A binder for this helical face of rabbit interleukin-4 has two kinds of chemistry to satisfy: a positively charged spread of arginines and lysine, and the greasy leucines and aromatic rings between them. Every structure and binding outcome described here comes from a computer model, and none has been measured in an assay.

The target sequence: RRGDIILPEVIKTLNILTERKTPCTKLMIADALAVPKNTTEREAVCRAATALRQFYLHHKVSWCFKEHGELGDLRLLRGLDRNLCSMAKLSNCPGKEARQTTLEDFLDRLKTAMQEKYSKRQS

The starting design, a 66-residue minibinder: PTALEEFKEILREVLRSAKAAGKLSPEKEAETREFFAQLLADAREDAGLDPAEGEADADELFEELQ

Backbone model:
């Protein structure tokens, strides 16, 4: 089924992005993964997707990826956003986070969460 | 200027830089145009505009490059 392949693709994308050594992953993103304990998984995933979309559409981010010739990373970030939206089956999730973190930290934490989700589904 | 107009200007600068560096072969140009259309559709959607117009936006950016 198509839904069964989205999570592995999300994890594959996160592996590629987190293994790169690019200055652009030092840029700041809204820490949408810092959610209350009573937040549903769908809402948490949707907030993460919203933060990613705001990140890759931000003009300062586009300049960084231009400077380092890494438009492929923008393709991966967009693909990640679209896949997370599909998993959440939600769009336009509320929450303008006041706190920020680096994209690197955000992606690492997102990867861990998605790997744990995948492991549970295989049991 | 609107968020969409700001984003369009960034994409123009990316195209100008890539052309100046000799990085826009016809094959790369077609791939970049398609991707920029997708990004412009995303930006239009966020602004409450018609995302279908993103393809026309991308075409305009590449015509301006010539």
């Amino acid at each position: 089924r198509r839904g069964d392949i989205i999570l592995p693709e999300v994890i594959k994308t996160l592996n590629i992005l987190t293994e790169r050594k690019t200055p652009c992953t030092k840029l700041m993103i809204a820490d949408a993964l810092a959610v209350p304990k009573n937040t549903t998984e769908r809402e948490a995933v949707c907030r993460a997707a919203t933060a990613l979309r705001q990140f890759y559409l931000h003009h300062k981010v586009s300049w960084c990826f231009k400077e380092h010739g890494e438009l492929g990373d923008l393709r991966l970030l967009r693909g990640l956003d679209r896949n997370l939206c599909s998993m959440a089956k939600l769009s336009n999730c509320p929450g303008k986070e006041a706190r920020q973190t680096t994209l690197e930290d955000f992606l690492d934490r997102l990867k861990t969460a998605m790997q744990e989700k995948y492991s549970k589904r295989q049991s | 200027p609107t968020a969409l107009e700001e984003f369009k200007e960034i994409l123009r600068e990316v195209l100008r830089s890539a052309k100046a560096a000799g990085k826009l072969s016809p094959e790369k140009e077609a791939e970049t145009r398609e991707f920029f259309a997708q990004l412009l559709a995303d930006a239009r959607e966020d602004a409450g505009l018609d995302p279908a117009e993103g393809e026309a936006d991308a075409d305009e950016l590449f015509e301006e490059l010539q």

The binder meets the target with its first two helices. Each trial changes the working design, the best binder so far, and is compared with it.

## Trial 1: Position 7

What happens with leucine in place of Phe7, which rests against target Leu57? The predicted effect is neutral, and the starting design stays. Leucine only grazes target Leu57 and Ser62, but binder Glu6 and Ser17 gain hydrogen bonds to target His59 and Lys66, perhaps compensating.

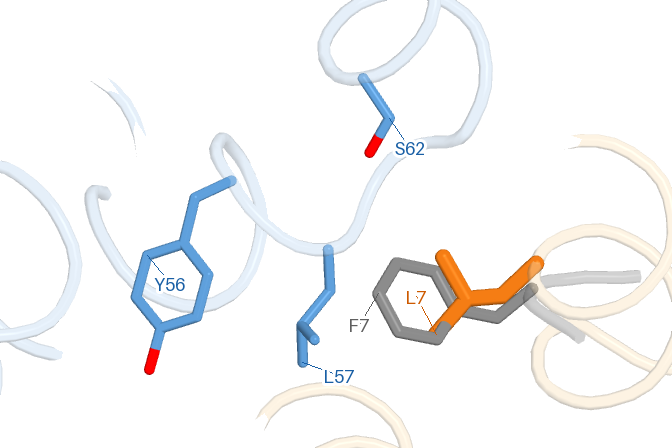
Leucine in place of Phe7 near target Tyr56, Leu57 and Ser62, with the old side chain gray, the new one orange and target residues blue. The close-ups each come from a single predicted structure, whose polar contacts are dashed; the text follows the consensus of the predictions, so the two can differ.

## Trial 2: Positions 10, 38 and 46

Binder Ile10 touches target His59 and Trp63, Gln38 lies against target Arg78, and Asp46 forms a salt bridge with target Arg53. What about serine, leucine and phenylalanine in their respective places?

The trio brings a predicted gain and becomes the working design. Ser10 adds a hydrogen bond to target Ser62, Leu38 stays against Arg78, and Phe46 covers target Arg53 and Gln54. Nonpolar contact may repay the lost charge pairing with Arg53, though no single change can take the credit.

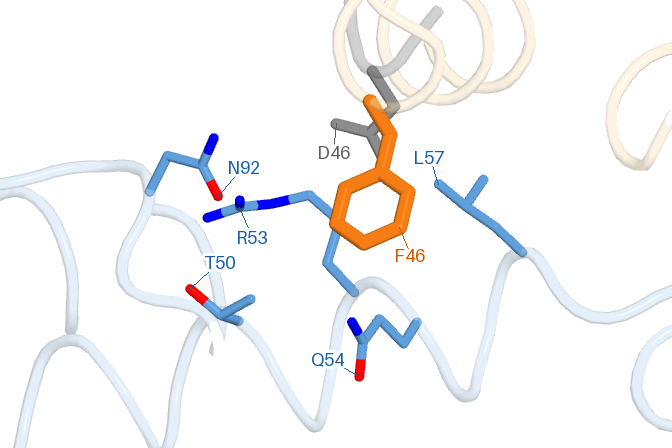
Phenylalanine in place of Asp46, near target Arg53, Gln54 and Leu57.

## Trial 3: Positions 7 and 38

How does the binder fare with leucine in place of Phe7 and aspartate in place of Leu38, which touch target Leu57 and Arg78 respectively? The pair is predicted to be harmless, but is not kept. Leu7 still reaches Leu57, and Asp38 forms a salt bridge with Arg78. Binder Asp42 loses its bridge to target Arg82, possibly an even trade.

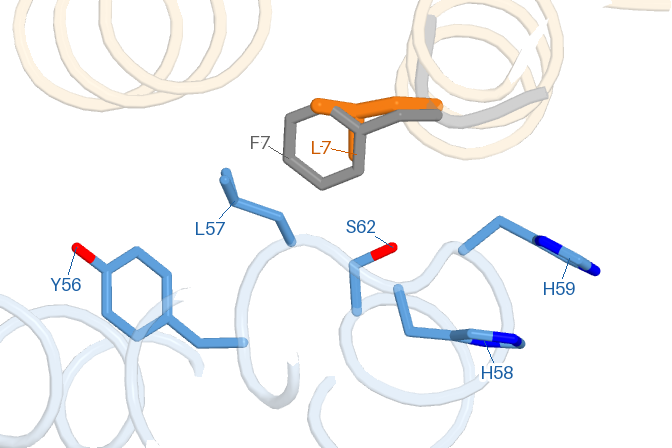
Leucine in place of Phe7, near target Leu57, His59 and Ser62.

## Trial 4: Position 6

Binder Glu6 hydrogen-bonds to target His59, so does histidine in its place matter? Predicted binding is about the same, and Glu6 stays. The new ring merely brushes His59, suggesting that the hydrogen bond contributes little.

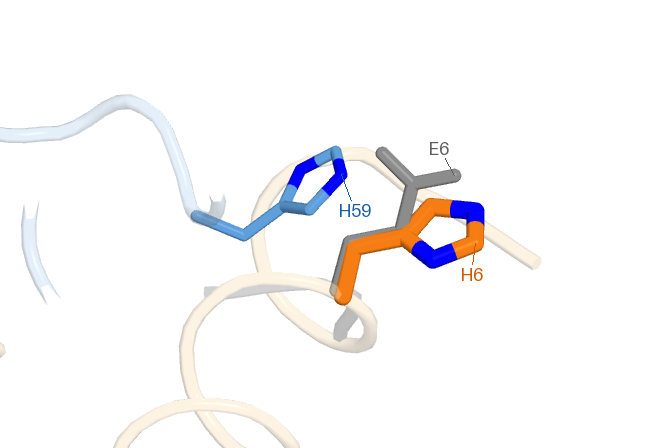
Histidine in place of Glu6, beside target His59.

## Trial 5: Positions 38 and 42

Binder Leu38 leans on target Arg78, while Asp42 touches target Leu57 and pairs with Arg78 and Arg82. What comes of lysine in place of Leu38 and tyrosine in place of Asp42? A large predicted loss rules the pair out. The model cannot place the binder reliably; removing a negative charge and adding a positive one beside two arginines is a plausible cause.

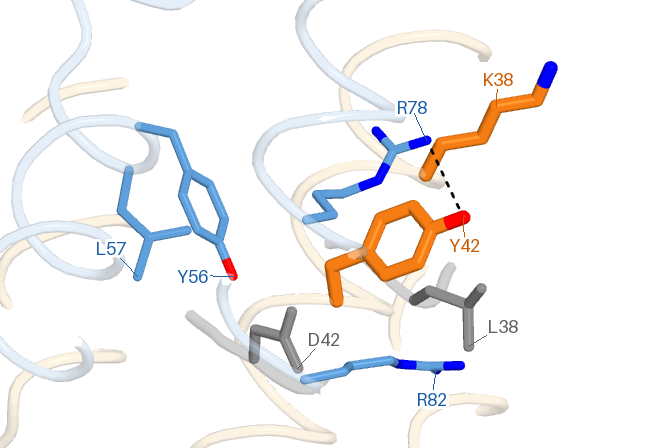
Tyrosine in place of Asp42 and lysine in place of Leu38, with target Tyr56, Leu57, Arg78 and Arg82.

## Trial 6: Positions 38, 52 and 54

What if the binder has aspartate in place of Leu38, against target Arg78, plus glutamate in place of Ala52 and alanine in place of Gly54, neither in steady target contact? There is no clear predicted gain or loss, and none is kept. The two third-helix positions remain unengaged. Asp38 again bridges to Arg78 as binder Asp42 lets go of target Arg82.

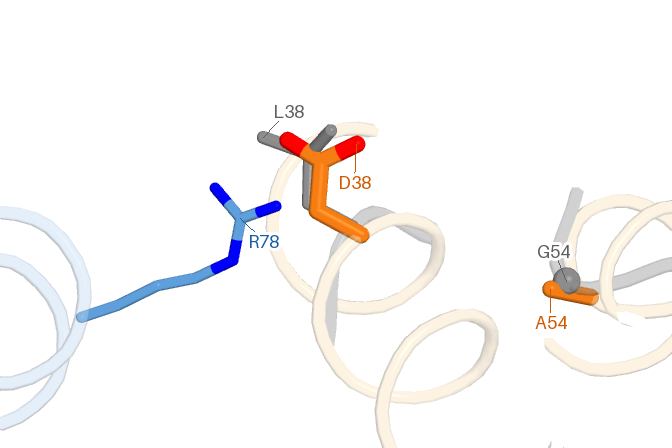
Aspartate in place of Leu38 and alanine in place of Gly54, with target Arg78.

## Trial 7: Positions 7, 38 and 46

Binder Phe7 meets target Leu57, Leu38 meets target Arg78, and Phe46 covers target Arg53 and Gln54. How do tryptophan, aspartate and histidine do in their respective places?

The predicted effect is negative, so the working design stands. The binder shifts: Trp7 reaches target Lys60 and Val61 as well as Leu57, His46 moves onto Leu57, and Asp38 pairs with Arg78. Since Asp38 is tolerated in other trials, the bulkier Trp7 or more polar His46 seems the likelier cause.

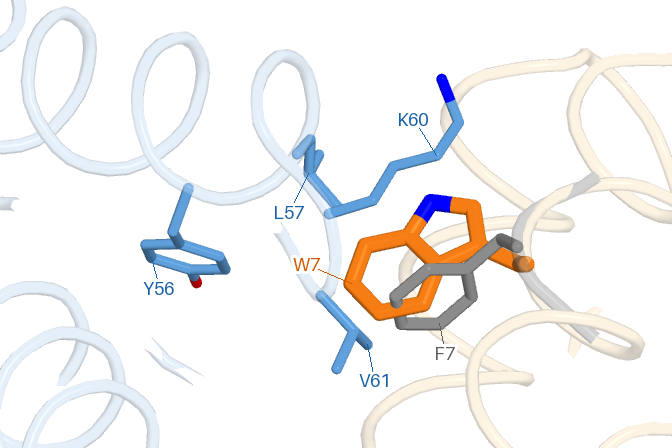
Tryptophan in place of Phe7 near target Leu57, Lys60 and Val61, with the old binder laid onto the new pose.

## Trial 8: Position 10

Binder Ser10 touches target His59 and Trp63 and hydrogen-bonds to Ser62. What does glutamate do in its place? Predicted binding holds level, and serine stays. Glutamate hydrogen-bonds to the target backbone from Lys60 through Trp63, but the cost of shedding water from its charge, along with contacts lost elsewhere, may cancel the benefit.

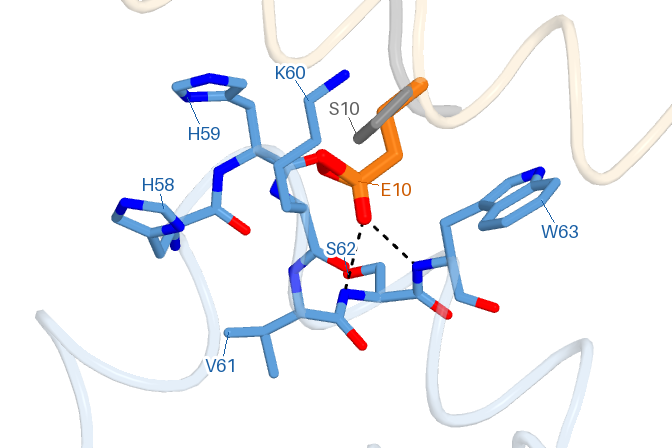
Glutamate in place of Ser10, beside target His58 through Trp63.

## Trial 9: Positions 6, 38 and 46

Binder Glu6 bonds to target His59, Leu38 touches target Arg78, and Phe46 lies over target Arg53 and Gln54. What about threonine in place of Glu6 and tyrosines in place of the other two? The set is predicted to be very harmful and is dropped. No dependable binding arrangement emerges, so contacts cannot explain why.

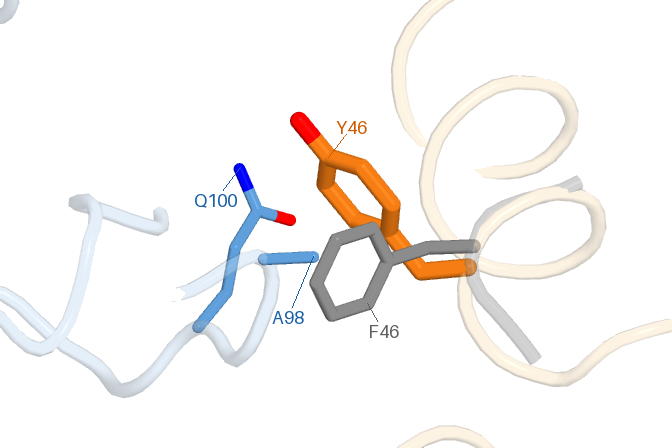
Tyrosine in place of Phe46 with target Ala98 and Gln100, the old binder laid onto the new pose.

## Trial 10: Positions 7 and 42

Binder Phe7 and Asp42 both touch target Leu57, and Asp42 also pairs with target Arg78 and Arg82. What follows from methionine in place of Phe7 and isoleucine in place of Asp42? The predicted loss is large, and neither is kept. The binder's placement becomes uncertain. Isoleucine cannot form salt bridges, a likely problem, although methionine may contribute.

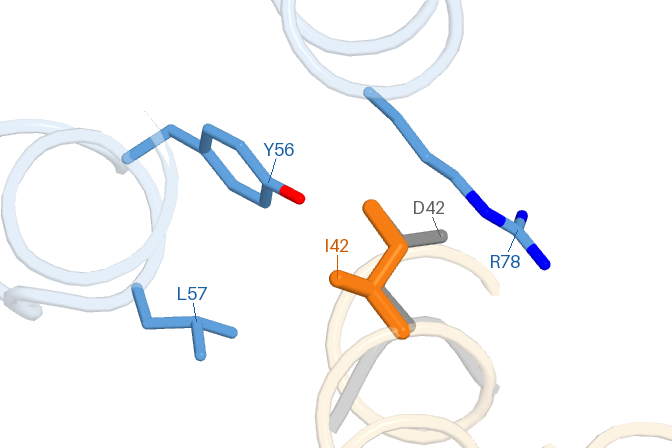
Isoleucine in place of Asp42 with target Tyr56, Leu57 and Arg78, the old binder laid onto the new pose.

## Trial 11: Positions 7 and 13

How do valines fare in place of Phe7 and Glu13, which contact target Leu57 and Trp63 respectively? Their predicted effect is strongly negative, and both are discarded. The model settles on no trustworthy complex. Valine is short and a relatively poor helix former, so both reach and helix stability may suffer.

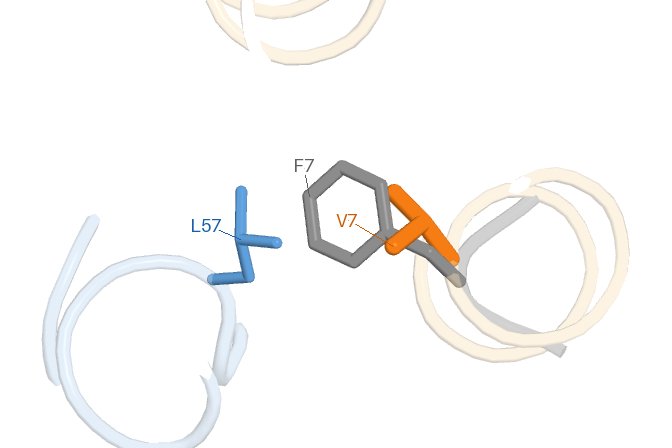
Valine in place of Phe7 with target Leu57, the old binder laid onto the new pose.

## Trial 12: Position 35

Binder Phe35 sits against target Leu74 and Arg75. What happens with tryptophan in its place? This change alone causes a large predicted loss, so phenylalanine stays. The modelled arrangement is unreliable, but the larger double ring may simply not fit.

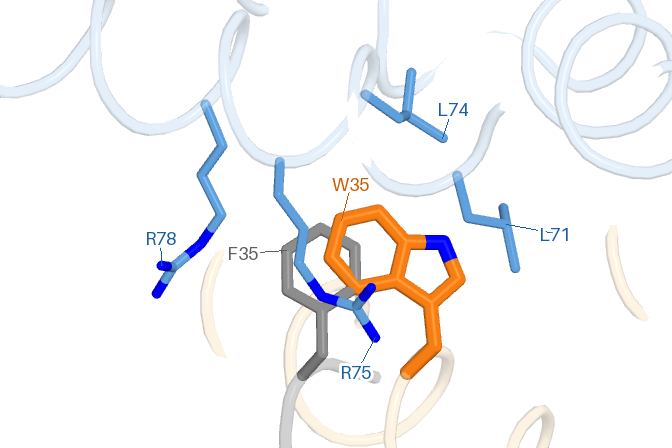
Tryptophan in place of Phe35, with target Leu71, Leu74, Arg75 and Arg78.

## Trial 13: Position 46

And methionine in place of Phe46, the ring over target Arg53 and Gln54? It is predicted to be helpful and joins the working design. Met46 keeps both contacts and adds target Leu57, probably because a flexible chain follows this surface better than a rigid ring.

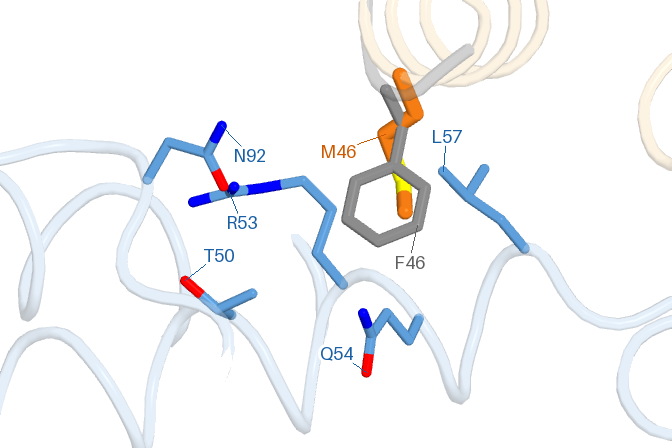
Methionine in place of Phe46, near target Arg53, Gln54 and Leu57.

## Trial 14: Positions 3 and 23

Neither Ala3 in the binder's first helix nor Lys23 in its loop steadily touches the target. What comes of phenylalanine in place of Ala3 and glutamate in place of Lys23?

The predicted gain is large, and both carry forward. Phe3 joins the cluster around target Leu57, while Glu23 forms a salt bridge with target Lys66. Added nonpolar burial and a better charge match could each help, and this trial cannot separate them.

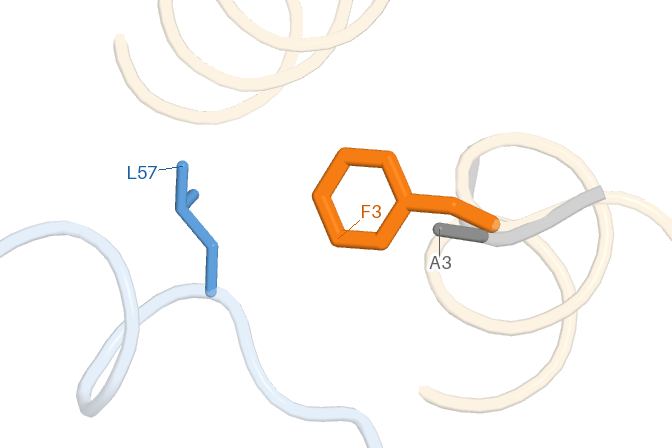
Phenylalanine in place of Ala3, beside target Leu57.

## Trial 15: Positions 7, 18 and 35

Binder Phe7 touches target Leu57, Ala18 grazes target Lys66, and Phe35 rests on target Leu74 and Arg75. What about leucine, methionine and alanine in their respective places?

Together they are predicted to be very harmful, and are not adopted. Met18 reaches target Lys66 and Leu71, but Leu7 only skims Leu57, Ala35 loses Leu74, and binder Glu23 loses its salt bridge. With Leu7 tolerated earlier, the missing ring at position 35 and the broken bridge are the likelier causes.

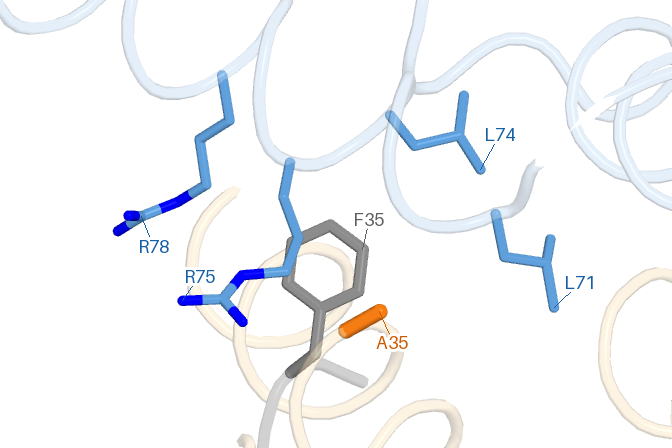
Alanine in place of Phe35, with target Leu71, Leu74, Arg75 and Arg78.

## Trial 16: Positions 10 and 42

Binder Ser10 hydrogen-bonds to target Ser62, while Asp42 bonds to target Tyr56 and pairs with Arg78 and Arg82. How do threonine in place of Ser10 and glutamine in place of Asp42 fare? The predicted effect is strongly negative, leaving the working design unchanged. The binder has no reliable placement. Losing the negative charge may be responsible, though threonine's extra methyl group could also matter.

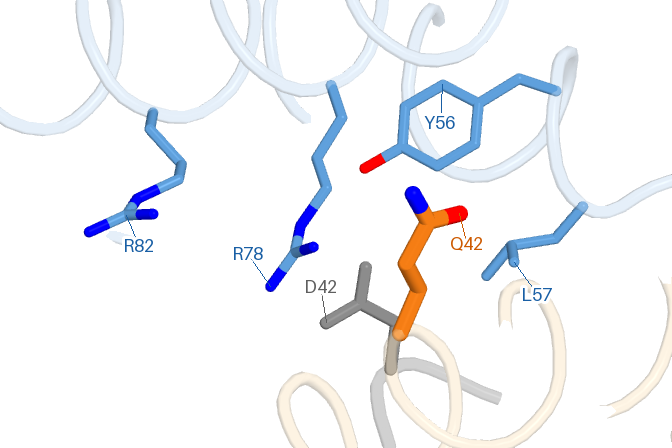
Glutamine in place of Asp42, with target Tyr56, Leu57, Arg78 and Arg82.

## What this target wants

The best design comes from trial 14 and shows a large predicted gain over the start, differing by Phe3, Ser10, Glu23, Leu38 and Met46.

Its sequence: PTFLEEFKESLREVLRSAKAAGELSPEKEAETREFFALLLADAREMAGLDPAEGEADADELFEELQ

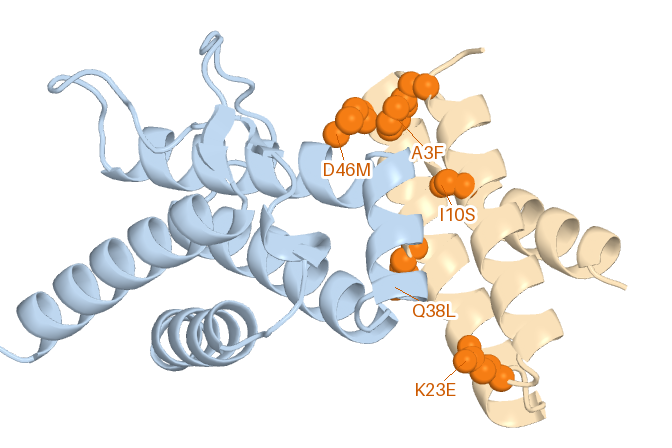
The final complex, with the target pale blue, the binder pale orange and side chains that differ from the start as orange spheres.

The predictions favor surrounding target Leu57 with nonpolar binder side chains: Phe3, Phe7 and a flexible Met46. They favor phenylalanine at binder position 35, against target Leu74 and Arg75, and acids facing the target's positive charges, with Asp42 at Arg78 and Arg82 and Glu23 at Lys66. Support for Phe3, Glu23 and Asp42 comes only from combined changes.

Other binder positions look more forgiving: 6 accepts histidine, 7 leucine, 10 glutamate and 38 aspartate, though extra polar contacts need not improve predicted binding. The predictions argue against tryptophan at position 35 and, less directly, against alanine there, tryptophan or valine at position 7, and giving up the negative charge at position 42.